Biochemist: The target is the bacterial large ribosomal subunit protein uL29: MDPKELRELSISELRDKHKEYKEELFNLRFQNAIGQLSNSGRIREVKKTIARILTIITEKEAGMERAEARR

The starting binder is a nanobody, numbered sequentially along its chain: QVQLVESGGGMVQPGGSLRLSCAASGFTVRDDTMSWVRRAPGKGPEWVSDIIQGTGKTYYADSVKGRFTISRDNAKNTLYLQMNSLKPEDTALYYCVKDDLSYPDEEDSWGQGTQVTVSS

Predicted structure:
Amino acid sequence: MDPKELRELSISELRDKHKEYKEELFNLRFQNAIGQLSNSGRIREVKKTIARILTIITEKEAGMERAEARR
Amino acid sequence: QVQLVESGGGMVQPGGSLRLSCAASGFTVRDDTMSWVRRAPGKGPEWVSDIIQGTGKTYYADSVKGRFTISRDNAKNTLYLQMNSLKPEDTALYYCVKDDLSYPDEEDSWGQGTQVTVSS
């Protein structure tokens, strides 16, 4: 999923996506360790997507904290 | 060489508590995002919790939120998972995972797992 699509999601939706990709990543790691992984590039793609999700969550949460502090 | 050694698993009754440890060597736990992942018999992997590199911000799966606490001790280079109010659904092999999200081309490291069994 590209960064523009991710930025459109709510924090709750991003946390759901985070969970989904983390579970996929662990499964891919397991398959790779036993020699059954045919798409080795998928691990790299999933790691990048997780990193983007966490960055976007941090940005959204920082915006919420600034708004709360002004009150 | 990166090594992750999980310990602290065991058998407990529902409502019990356990503290899992993950001793790390070959890297500094503060410098990487660290995760706990579990796999119940016959099921796929389930992400449990993250602690983010640098900031130390923590995230939890909804199924464990409020019951589990991830933490790290940088002086001992050790990751922890405090598990309270354990349920039979928490029965699984728990893995400590080094998630190198800053260098996605490097191979991830994970331990052999520590078994947690919750039954009456």

Structural biologist: All structures and binding effects here are computed, not measured.

Biochemist: Does changing the binder's aspartate 99 to glutamine, in CDR3, tighten binding?

Structural biologist: No, predicted binding is weaker. Neither design can be placed reliably on the target, so contacts cannot tell us why. The starting design remains the parent, the one we build on.

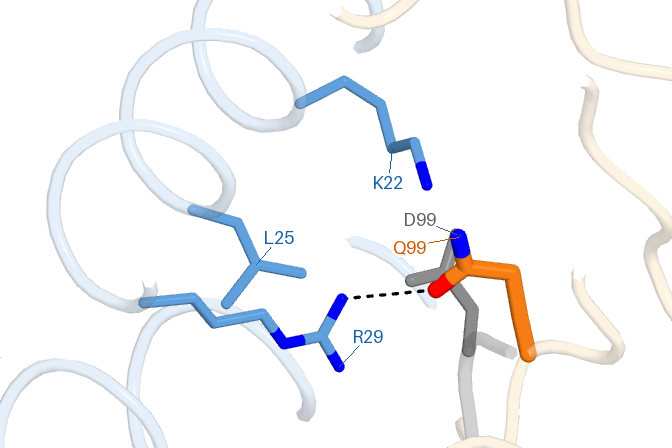
Aspartate 99 to glutamine, with the old side chain gray, the new one orange, and target Lys22, Leu25 and Arg29 blue. In every panel, a dashed line is a polar contact in that particular model; the text goes by what most predictions agree on, which may be fewer bonds.

Biochemist: Does aspartate 108 to glutamate, also in CDR3, reduce affinity?

Structural biologist: No, it raises predicted affinity greatly, and this variant becomes the parent. A defined binding mode emerges, with Glu108 lying against target Arg29 in a salt bridge. The charge is unchanged, so the extra methylene probably positions the carboxylate better.

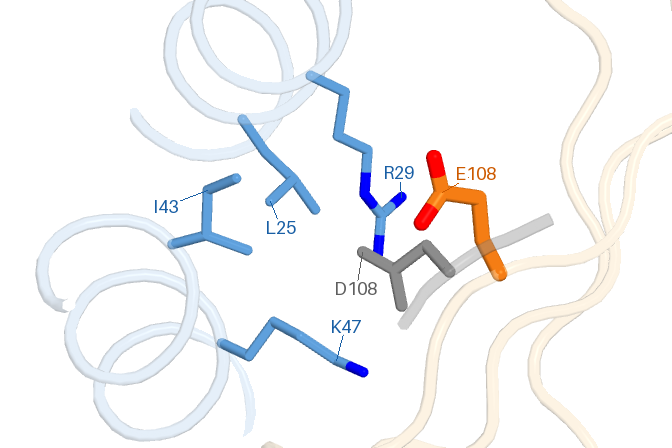
Aspartate 108 to glutamate, with target Leu25, Arg29, Ile43 and Lys47.

Biochemist: Is aspartate 105 to arginine in CDR3 an upgrade?

Structural biologist: No, a large predicted downgrade. Asp105 forms a salt bridge with target Arg44, and the variant has no dependable placement. Arginine probably turns that attraction into repulsion.

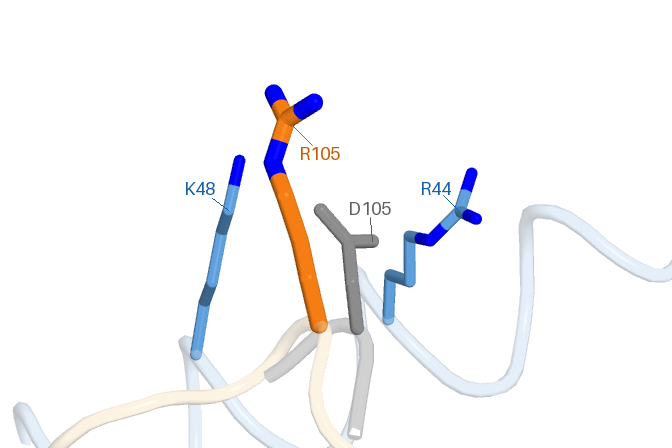
Aspartate 105 to arginine, with target Arg44 and Lys48.

Biochemist: Next door, does proline 104 to tryptophan make the nanobody bind more tightly?

Structural biologist: No, modelled binding is far weaker. Pro104 rests against target Arg44 and Lys48, whereas with tryptophan the docking becomes uncertain. The indole may be too bulky, or the loop may need proline's rigidity.

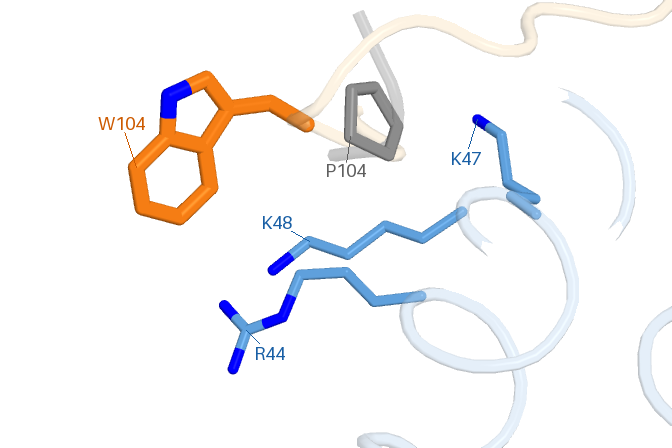
Proline 104 to tryptophan, with target Arg44, Lys47 and Lys48.

Biochemist: Does valine 97 to leucine, at the start of CDR3, lower affinity?

Structural biologist: Yes, computed affinity falls. Either residue contacts target Phe26. Binder Leu101 gains contact with target Ile50, but binder Ser35 loses its hydrogen bond to target Lys22, suggesting that the larger side chain shifts the surrounding fit.

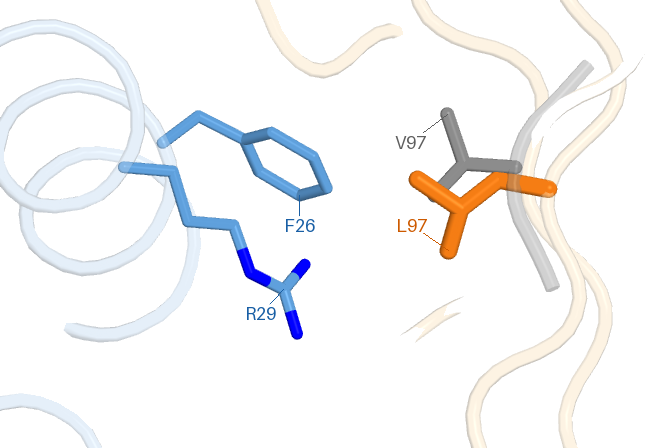
Valine 97 to leucine, with target Phe26 and Arg29.

Biochemist: Is isoleucine 52 to leucine in CDR2 an improvement?

Structural biologist: No, it is predicted to be much worse. Both isomers touch target Leu54, but the hydrogen bond from binder Asp50 to target His18 disappears. Branching may matter for seating this loop, though the contacts hardly explain so large a drop.

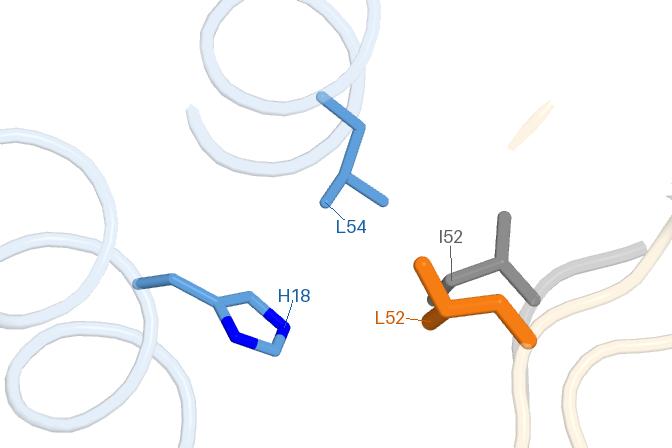
Isoleucine 52 to leucine, with target His18 and Leu54.

Biochemist: Does combining tyrosine 59 to tryptophan in CDR2 with glutamate 106 to aspartate in CDR3 strengthen binding?

Structural biologist: No, binding is expected to weaken. Trp59 keeps tyrosine's contacts with target Arg15, His18 and Leu54 and adds Ile57, while Asp106 preserves a backbone hydrogen bond with target Lys47. Binder Asp50 again loses its bond to target His18, which may outweigh the added packing. Neither substitution can be blamed alone.

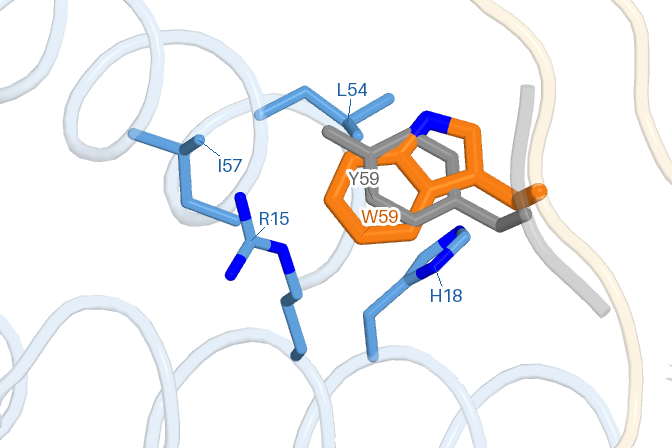
Tyrosine 59 to tryptophan, with target Arg15, His18, Leu54 and Ile57.

Biochemist: Does aspartate 100 to asparagine in CDR3 cost affinity?

Structural biologist: No, predicted affinity rises, making this the new parent. Asp100 only grazes target Lys47, whereas Asn100 makes a backbone hydrogen bond with it. Binder Asp99 trades its salt bridge with target Lys47 for one with Lys22 and gains a backbone hydrogen bond with target Arg29. Binder Ser35 also meets target Phe26. Removing a little-used charge may let the loop settle better.

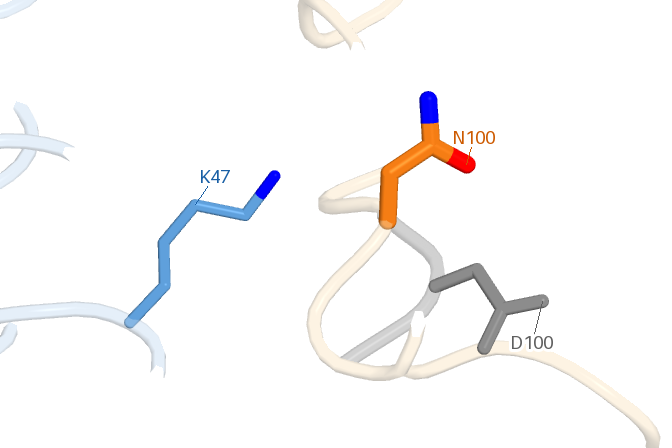
Aspartate 100 to asparagine, with target Lys47.

Biochemist: On that parent, is aspartate 99 to histidine an upgrade?

Structural biologist: No, a severe downgrade in the predictions. Asp99 forms salt bridges with target Lys22 and Arg29, and with histidine no convincing complex emerges. Since glutamine also fares poorly here, the negative charge is probably what matters.

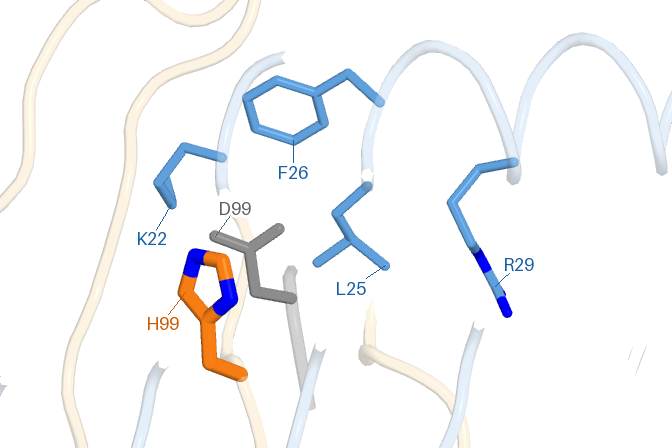
Aspartate 99 to histidine, with target Lys22, Leu25, Phe26 and Arg29.

Biochemist: Does reverting the binder's glutamate 108 to aspartate give tighter binding now?

Structural biologist: No, computed binding is much weaker. Asp108 still pairs with target Arg29 and adds a salt bridge to Lys47. Binder Trp110 gains contact with that arginine, and binder Asp99 gains a backbone hydrogen bond with that lysine as binder Tyr103 loses its own. These contacts don't explain the loss, but both directions of the swap favor glutamate.

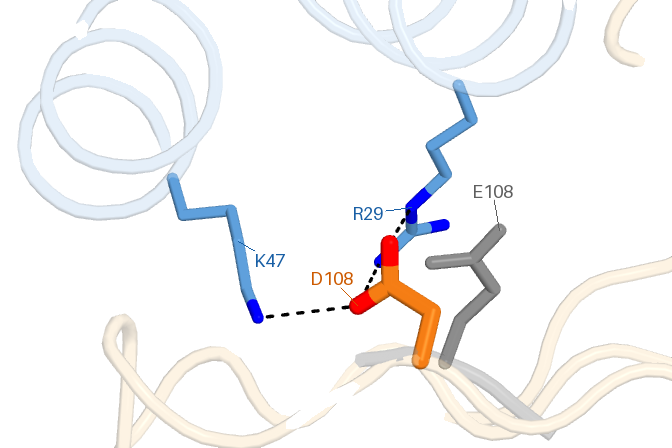
Glutamate 108 to aspartate, with target Arg29 and Lys47.

Biochemist: Does lysine 57 to tyrosine in CDR2 reduce affinity?

Structural biologist: Yes, it reduces modelled affinity. A salt bridge with target Glu61 gives way to a hydrogen bond and packing, and binder Lys65 comes close to target Lys19. Losing a charge pair while bringing like charges together plausibly accounts for it.

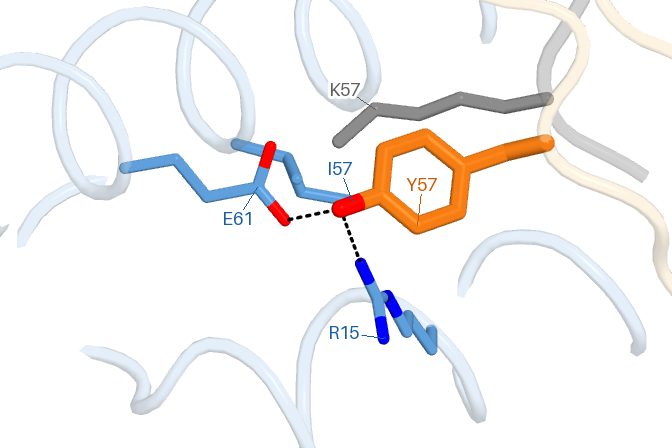
Lysine 57 to tyrosine, with target Arg15, Ile57 and Glu61.

Biochemist: Is serine 35 to glycine in CDR1 a step up?

Structural biologist: No, a big predicted step down. Ser35 hydrogen-bonds to target Lys22 and sits against Phe26, and the variant's position on the target is unresolved. Glycine removes the hydroxyl and may also loosen the backbone.

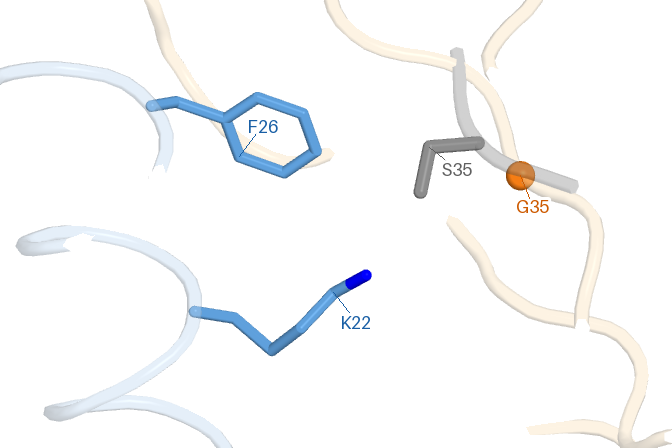
Serine 35 to glycine, with target Lys22 and Phe26.

Biochemist: Does the variant with leucine 101 to tryptophan in CDR3 bind more tightly?

Structural biologist: No, it is expected to bind far more weakly. Leu101 nestles against target Lys47 and Ile50, while the variant cannot be docked with confidence. There is probably too little room for an indole.

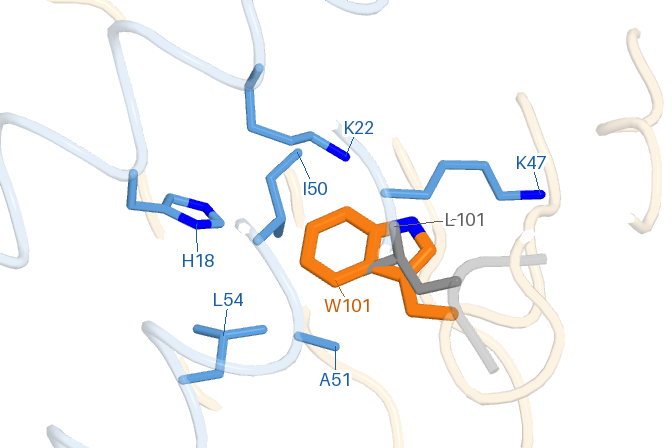
Leucine 101 to tryptophan, overlaid on the parent's pose, with target Lys47, Ile50, Ala51 and Leu54.

Biochemist: Does isoleucine 52 to arginine in CDR2 weaken binding?

Structural biologist: Yes, predicted affinity drops sharply. Isoleucine offers target Leu54 a nonpolar partner, and arginine leaves no trustworthy arrangement. A long, charged side chain likely suits this spot poorly, and the leucine result suggests that shape matters too.

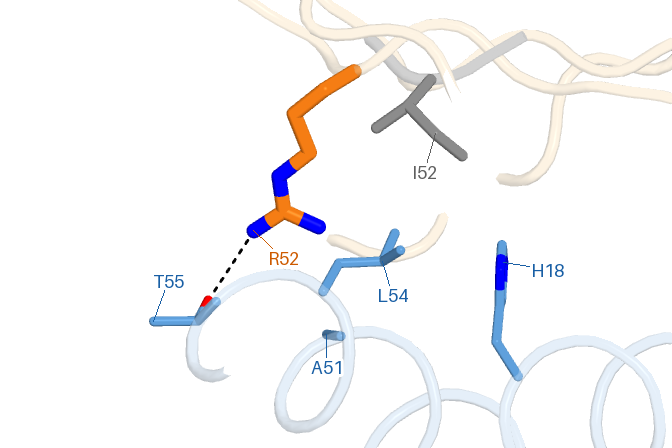
Isoleucine 52 to arginine, with target His18, Ala51, Leu54 and Thr55.

Biochemist: Is threonine 33 to aspartate in CDR1, together with proline 104 to alanine in CDR3, an upgrade?

Structural biologist: No, a major computed downgrade. In the parent, Thr33 just brushes target Lys22 and Pro104 leans on target Lys48; the variant has no clear binding mode. Losing proline may relax the loop, but the two effects cannot be separated.

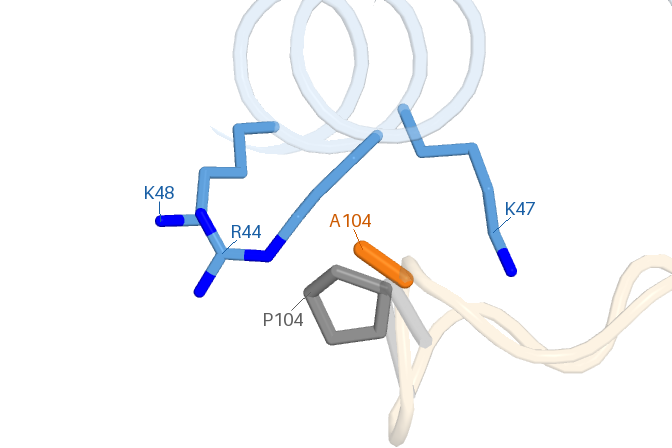
Proline 104 to alanine, overlaid on the parent's pose, with target Arg44, Lys47 and Lys48.

Biochemist: Within CDR3, do proline 104 to glutamine and glutamate 108 to tyrosine together tighten binding?

Structural biologist: No, modelled binding is far weaker, and the placement becomes unreliable. The pair removes both the ring that meets target Lys48 and the charge that pairs with target Arg29. Either loss, or both, could be responsible.

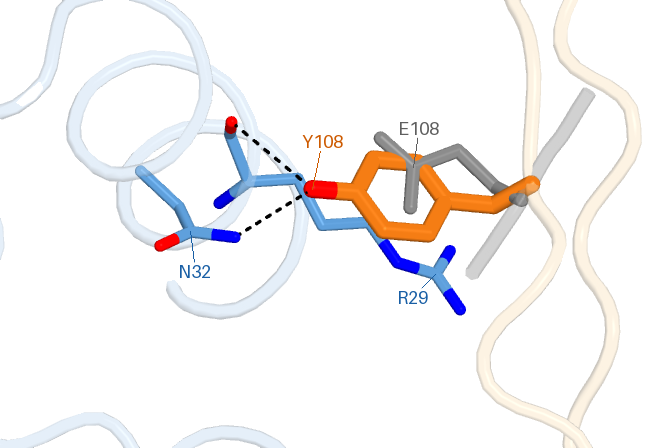
Glutamate 108 to tyrosine, with target Arg29 and Asn32.

Biochemist: In the same loop, do leucine 101 to isoleucine and tyrosine 103 to glutamine together reduce affinity?

Structural biologist: No, they raise predicted affinity, and both are kept. Ile101 retains contact with target Ile50 and exchanges target Lys47 for Ala51. Gln103 makes a backbone hydrogen bond with target Lys47, as tyrosine does. Isoleucine may fit the nonpolar patch better, but neither substitution is tested alone.

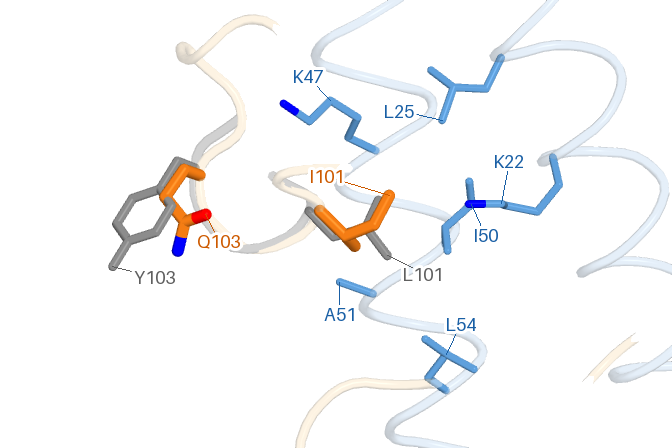
Leucine 101 to isoleucine and tyrosine 103 to glutamine, with target Lys47, Ile50, Ala51 and Leu54.

Biochemist: Which design is best overall?

Structural biologist: That variant, which carries Asn100, Ile101, Gln103 and Glu108: QVQLVESGGGMVQPGGSLRLSCAASGFTVRDDTMSWVRRAPGKGPEWVSDIIQGTGKTYYADSVKGRFTISRDNAKNTLYLQMNSLKPEDTALYYCVKDNISQPDEEESWGQGTQVTVSS

It is predicted to bind far better than the starting design, with moderate confidence in the interface.

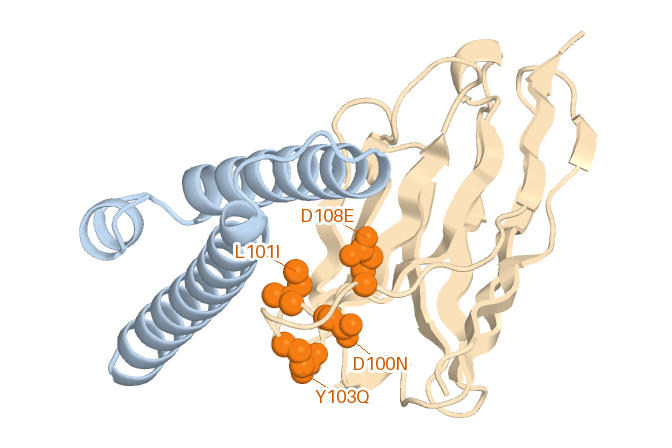
The final complex, with the target pale blue, the binder pale orange and side chains that differ from the start as orange spheres.

Biochemist: So what does this target want from a binder?

Structural biologist: The predictions favor well-placed charges against its largely basic helices: binder Asp99 for target Lys22 and Arg29, binder Asp105 for target Arg44, and glutamate rather than aspartate at 108 for target Arg29. Binder Lys57 complements target Glu61. Acid isn't favored everywhere, since neutral asparagine does better at 100.

For packing, they favor compact binder side chains: Val97 on target Phe26, Ile52 on target Leu54, Ile101 on target Ile50 and Ala51, and Pro104 on target Lys48. Binder framework residues Val37, Trp47 and Trp110 also surround that phenylalanine, though no variant tests them.

They also favor preserving the hydrogen bonds from binder Ser35 to target Lys22 and from binder Asp50 to target His18. They argue against removing or reversing paired charges, putting tryptophan at 101 or 104, and assuming that a conservative substitution is harmless.